# A nanobody against a GNAT family acetyltransferase

Let's begin with a tryptophan. It sits on a helix of our target, a GNAT family N-acetyltransferase from Thermomonosporaceae, and offers a binder a broad aromatic face. Nearby are phenylalanines and a stretch of backbone open to hydrogen bonding. Our binder is a nanobody of 121 residues.

Here is the target: MGDDQRSWTGPGGLRVTAVRLTGAHRVWAEFAGVRGESALLATRDGAFVGRGYYPSVAELGEVIDLAELRMR

And here is the starting nanobody: QVQLQESGGGLVQPGGSLRLSCAASGFTFSSYSMYWVRQAPEKGLEWVSTISPNGDETYYKESVKGRFTVSRDNAKNTLYLQMNSLKPEDAAQYYCATAYHSPSGKFTAYRGQGTQVTVSS

Here is the predicted structure of the unmutated complex.
């Protein structure tokens, strides 16, 4: 039962994944101060970018260039 | 066997400095972002800082910007946190950590045992 979550890719191995905050995602999102039902996870070649989880597109945009993302 | 071993914690007066180290083994250290997180008594874990795999991007919790500096030496598989101008609210158990989320959705995460930072007047 995998999540069929929307994701986007960008240059340099950048990937943003909309994830449900269950299981390991919930635990690690709480480290980043993110709660709720879902979040945006930003990675570069699998490695977390910044605090990793972001509660909104606005906060994510402070760390990465959203204009460079494409839907996967 | 992934291992993360923190060291360098101790007792310091307000305004003092400490340098934390985290020795890593059992994985390709230079391929992973590394984190410092901390936990004070009766509080949850709190993100402090992240450094990119090659060290060229650093990120800080707002309350520590300008006082803390994260760095890494990939040749020595070691992560560092230089903590200056320490305040009582910085007292906590400090952990180094890493997490990885593959394009296929595989999640991997590791955390060390921690090192204690105590700030006393």
């Amino acid at each position: 039962m995998g999540d069929d979550q929307r994701s986007w890719t960008g240059p340099g191995g950048l990937r943003v994944t909309a994830v449900r905050l269950t299981g390991a995602h919930r635990v690690w999102a709480e480290f980043a101060g993110v709660r709720g039902e879902s979040a945006l996870l930003a990675t570069r070649d699998g490695a977390f970018v910044g605090r990793g989880y972001y509660p909104s597109v606005a906060e994510l945009g402070e760390v990465i260039d959203l204009a460079e993302l494409r839907m996967r | 066997q992934v291992q993360l071993q923190e060291s360098g914690g101790g007792l310091v007066q307000p305004g003092g400095s400490l340098r934390l180290s985290c020795a890593a083994s059992g994985f390709t250290f230079s391929s992973y972002s590394m984190y410092w997180v901390r936990q004070a008594p009766e509080k949850g874990l709190e993100w402090v800082s992240t450094i990119s795999p090659n060290g060229d991007e650093t990120y800080y919790k707002e309350s520590v910007k300008g006082r803390f500096t994260v760095s890494r030496d990939n040749a020595k598989n070691t992560l560092y946190l230089q903590m200056n101008s320490l305040k009582p609210e910085d007292a906590a158990q400090y952990y180094c950590a890493t997490a990885y989320h593959s394009p296929s959705g595989k999640f991997t995460a590791y955390r060390g045992q921690g090192t204690q930072v105590t700030v006393s007047s």

Every structure and binding effect here is computed, not measured. Each trial makes one mutation in the parent, meaning the best design so far. Numbering runs sequentially along each chain, with no antibody scheme.

## Along CDR3

Our first trial is Ala99Asn. Put simply, it makes the binder stick less tightly in the prediction. This CDR3 alanine rests against the target's Trp28 and Phe48, and with asparagine no reliable pose emerges. A larger, polar group plausibly fits poorly beside those rings.

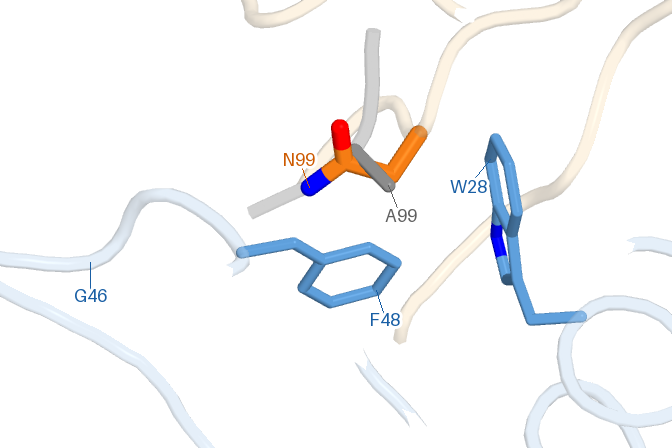
Ala99Asn near target Trp28, Gly46 and Phe48, with the old side chain gray, the new one orange and target residues blue. In every panel, a dashed line is a polar contact in that particular model; the discussion ignores those that don't recur across predictions.

Think of Pro103Gln as a neutral mutation for predicted binding. Proline and glutamine alike only graze the target's Arg15, so there seems little to gain or lose. We keep the parent.

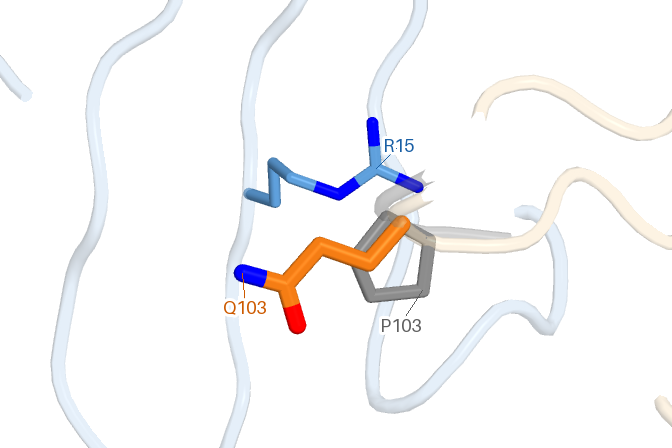
Pro103Gln beside target Arg15.

Relative to the parent, Tyr110Glu is expected to bind worse. The tyrosine merely brushes the target's Trp28, yet the glutamate variant cannot be placed with confidence. So faint a contact doesn't explain the loss. Tyrosine stays.

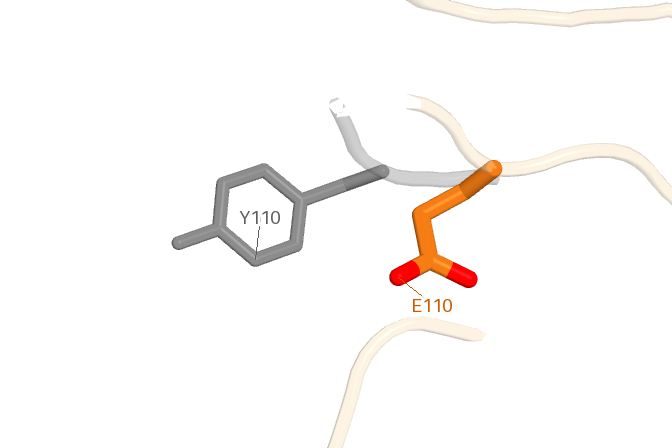
Tyr110Glu, with no target residue close enough to draw.

## The end of CDR1

Now Tyr35Ile, which is predicted to make the binder stick more tightly. Tyrosine leans on the target's Phe48 and Arg51, whereas isoleucine just skims Trp28 and Phe48. Meanwhile, the binder's Ser33 gains contact with target Ala47. Perhaps shedding a bulky ring lets the neighbouring residues settle. This becomes the parent.

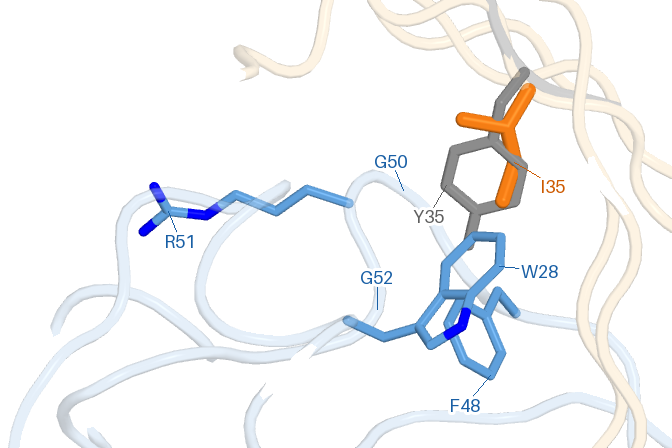
Tyr35Ile with target Trp28, Phe48 and Arg51.

## The middle of CDR3

Think of His101Tyr as a predicted upgrade to binding. Histidine lies against the target's Thr17 and Leu41, tyrosine against His25 and Leu41, and the backbone hydrogen bond to target Gly46 persists. The longer side chain may bridge strand and helix better, even though binder Glu57 loses its salt bridge to target Arg44 and binder Ala97 leaves target Trp28. We carry it forward.

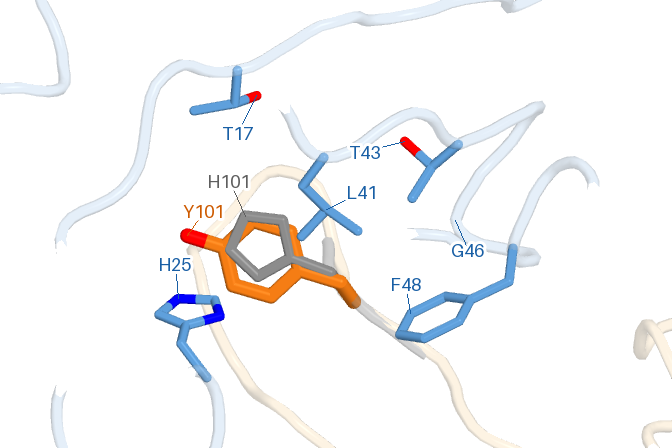
His101Tyr among target Thr17, His25, Leu41 and Gly46.

Against this new parent, Tyr101Ser is expected to bind worse. Serine keeps the backbone bond to target Gly46 but gives up His25 and Leu41. Binder Ala97 regains target Trp28, apparently too little to replace the ring's packing. We keep tyrosine.

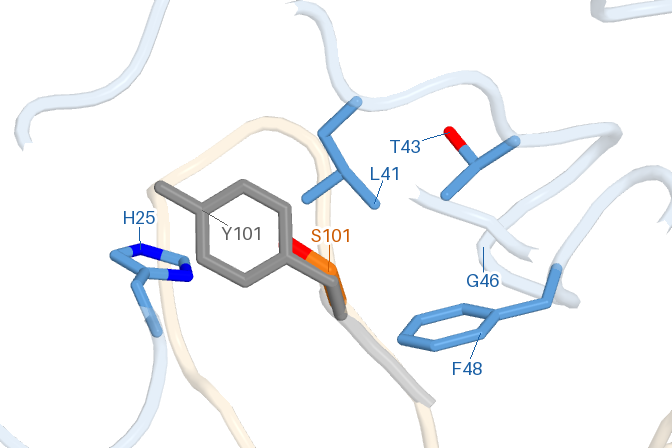
Tyr101Ser with target His25, Leu41 and Gly46.

Put simply, Phe107Leu tightens the modelled binding. Leucine retains phenylalanine's contacts with target Ala24, Trp28 and Phe48, and adds His25. Trp28 also picks up the binder's Ala97 while losing its Ala99. A branched hydrophobic side chain may follow the helix more closely in this parent, and leucine is carried forward.

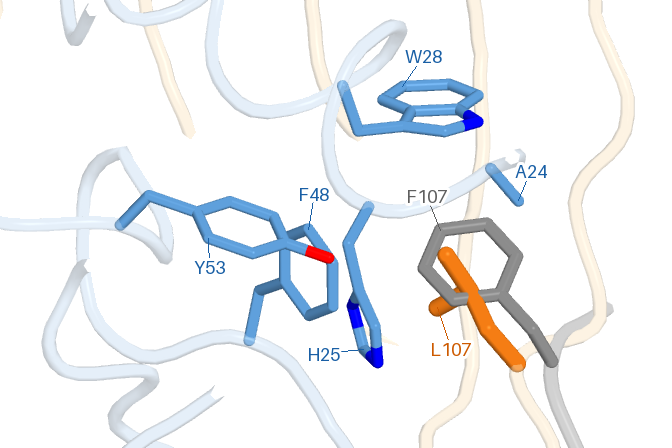
Phe107Leu against target Ala24, His25, Trp28 and Phe48.

## The CDR2 flank

Think of Tyr59Asn as a large downgrade to predicted binding. Tyrosine covers the target's Gly50 and Val63, while asparagine makes no lasting contact. Glycine leaves its backbone exposed for a ring to lie on, and a short amide probably can't reach. The parent stands.

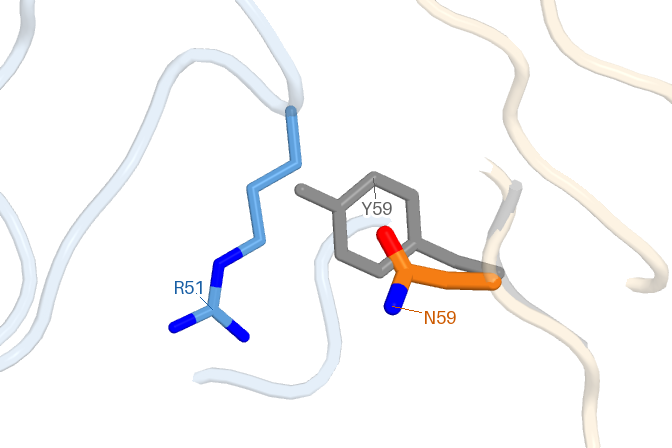
Tyr59Asn near target Arg51, with the old binder laid onto the new pose.

## CDR3 between strand and helix

Relative to the parent, Tyr101Ile is predicted to bind worse. Here the tyrosine hydrogen-bonds to target Gln5 and touches Thr17, His25 and Leu41. Isoleucine keeps Leu41 and the backbone bond to Gly46, but trades the rest for Thr43 and Phe48. Being hydrophobic seems insufficient without tyrosine's reach, so tyrosine remains.

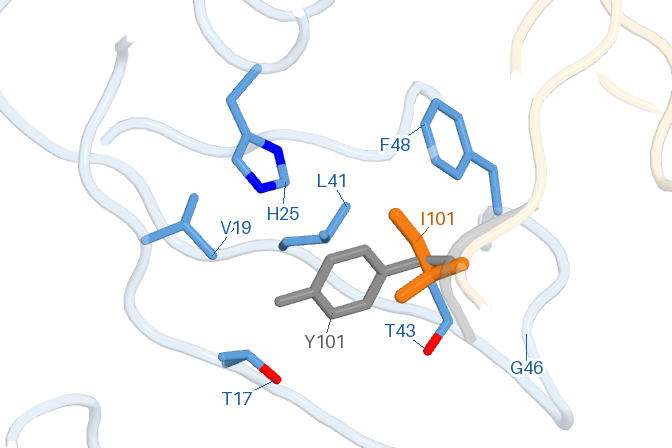
Tyr101Ile among target Thr17, His25, Leu41, Thr43 and Phe48.

Ala99Phe, put simply, makes the modelled binder stick far less tightly. Either residue meets the target's Phe48. Elsewhere, binder Val37 gains target Phe31, but binder Ala97 loses target Trp28 and binder Tyr101 loses its bond to target Gln5. Taken with the asparagine result, this suggests a space too small for much beyond alanine, which we keep.

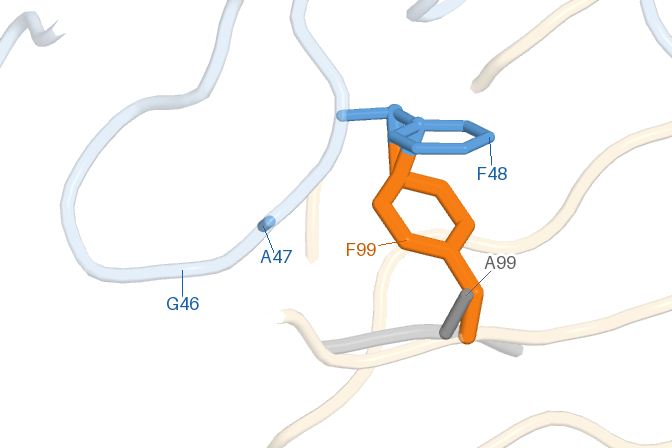
Ala99Phe beside target Gly46, Ala47 and Phe48.

Think of Ala97Tyr as an upgrade to computed binding. At the base of CDR3, alanine touches the target's Trp28, while tyrosine spans Trp28 and Phe31. The binder's framework joins in, with Val37 meeting Phe31 and Arg111 meeting Trp28 and Phe31. The ring probably fills spare room along this aromatic helix face. This is our new parent.

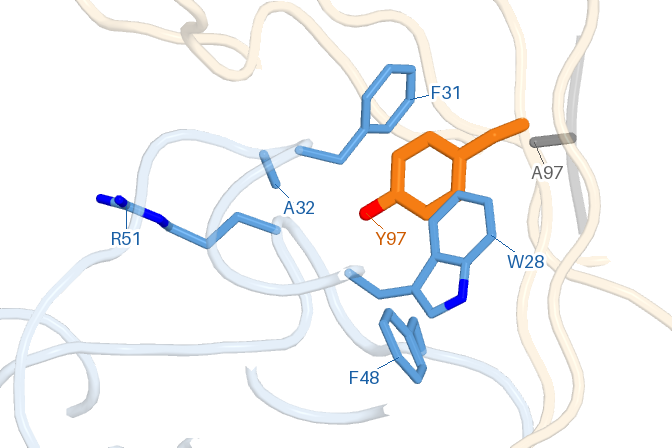
Ala97Tyr with target Trp28, Phe31 and Ala32.

Compared with that parent, Ala109Asp is expected to bind far worse. Aspartate still rests on the target's Trp28, and even adds a hydrogen bond to it. Around it, the binder's Ile35, Ala99 and Tyr101 gain contacts, while Val37, Leu107 and Arg111 lose target Phe31, His25 and Trp28, respectively. Burying a charge likely costs more than the bond repays. Alanine stays.

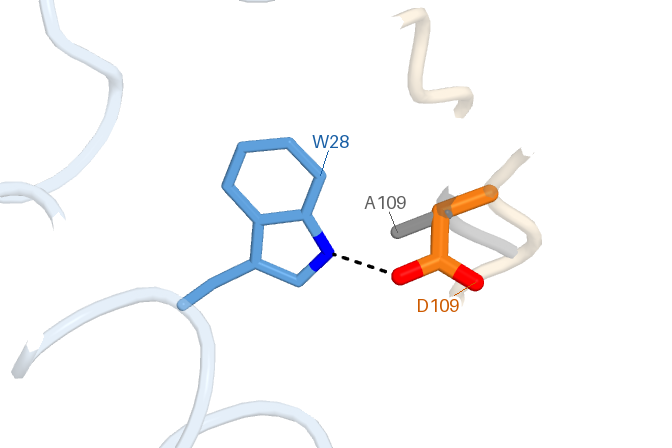
Ala109Asp beside target Trp28.

Put simply, the reversal Leu107Phe is predicted to leave the binder sticking about as before. Phenylalanine holds target Ala24, Trp28 and Phe48 but drops His25. The contacts don't explain why leucine's earlier advantage fades, though the parent now carries Tyr97. We stay with leucine.

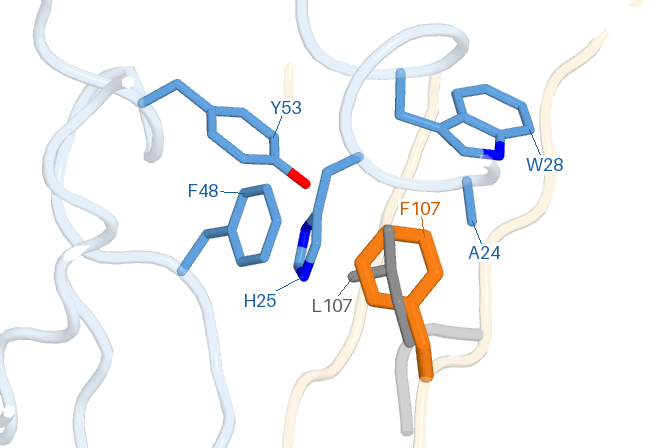
Leu107Phe against target Ala24, His25, Trp28 and Phe48.

## Across the CDR face

Think of Ser33Ile, in CDR1, as a steep downgrade to predicted binding. Serine touches the target's Phe48 and hydrogen-bonds to its backbone. Isoleucine contacts Ala47 and Phe48 but has no hydroxyl for that bond. Binder Ile35 also slips off Phe48, although binder Tyr101 gains target Thr43. The likely cost is a backbone group left without a partner, and we keep serine.

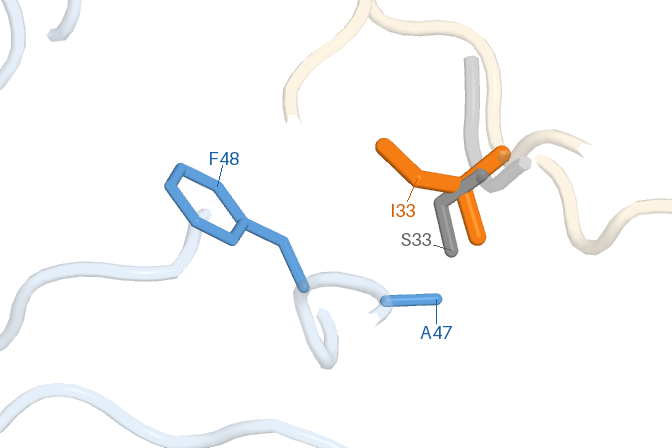
Ser33Ile beside target Ala47 and Phe48.

Relative to the parent, Ala109Phe in CDR3 is predicted to bind far worse. Both side chains meet the target's Trp28, but with phenylalanine the binder's Arg111 loses touch with that ring. Since aspartate also fares badly, crowding may be the shared problem. The parent is unchanged.

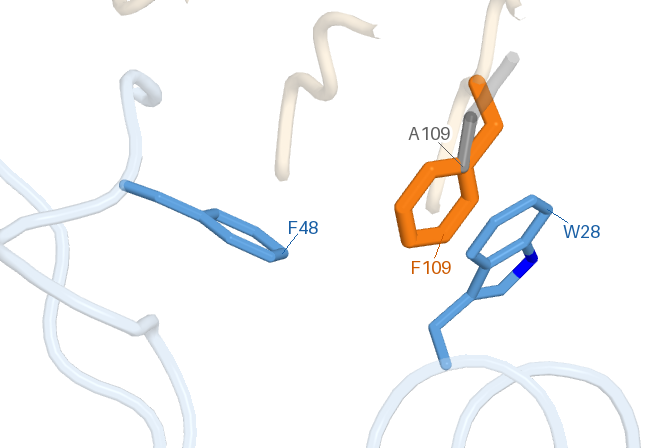
Ala109Phe with target Trp28 and Phe48.

In plain terms, Tyr59Val in CDR2 makes the modelled grip much weaker. Tyrosine lies across target Val49, Gly50 and Val63, and valine finds no stable contact. Polar or hydrophobic, the shorter replacements apparently fail to span the gap. Tyrosine stays.

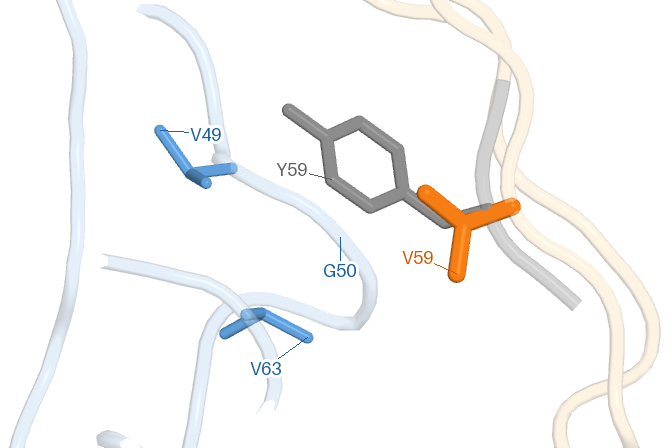
Tyr59Val with target Val49, Gly50 and Val63.

## The whole interface

The best design overall is Tyr35Ile + Ala97Tyr + His101Tyr + Phe107Leu. It is predicted to bind far better than the start, and its interface is modelled with confidence.

Here is its sequence: QVQLQESGGGLVQPGGSLRLSCAASGFTFSSYSMIWVRQAPEKGLEWVSTISPNGDETYYKESVKGRFTVSRDNAKNTLYLQMNSLKPEDAAQYYCYTAYYSPSGKLTAYRGQGTQVTVSS

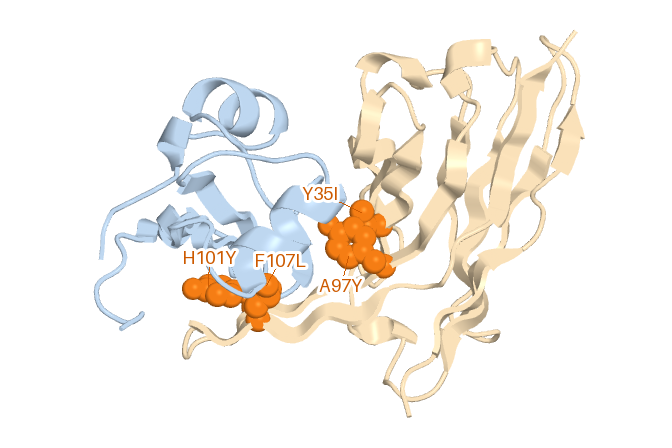
The final complex, with the target pale blue, the binder pale orange and side chains that differ from the start as orange spheres.

So what does this target want? The predictions favor hydrophobic cover for its Trp28, Phe31 and Phe48. On the binder, that means tyrosine at 97, leucine or, alongside Tyr97, phenylalanine at 107, and isoleucine over tyrosine at 35. Framework residues Val37, Leu45, Tyr95 and Arg111 complete the cover around target Phe31.

They also favor reach, with binder Tyr59 extending to target Gly50 and Val63, and binder Tyr101 to target His25 and Leu41. Along the target's backbone, they favor a small hydroxyl at binder position 33, accompanied by hydrogen bonds from binder Thr50 and the backbone of Tyr101.

What the predictions disfavor is shortening the binder's tyrosines at 59 and 101, swapping its Ser33 for a bulky hydrophobic residue, putting glutamate at 110, or adding bulk or charge at 99 and 109, where alanine appears to be the size that fits.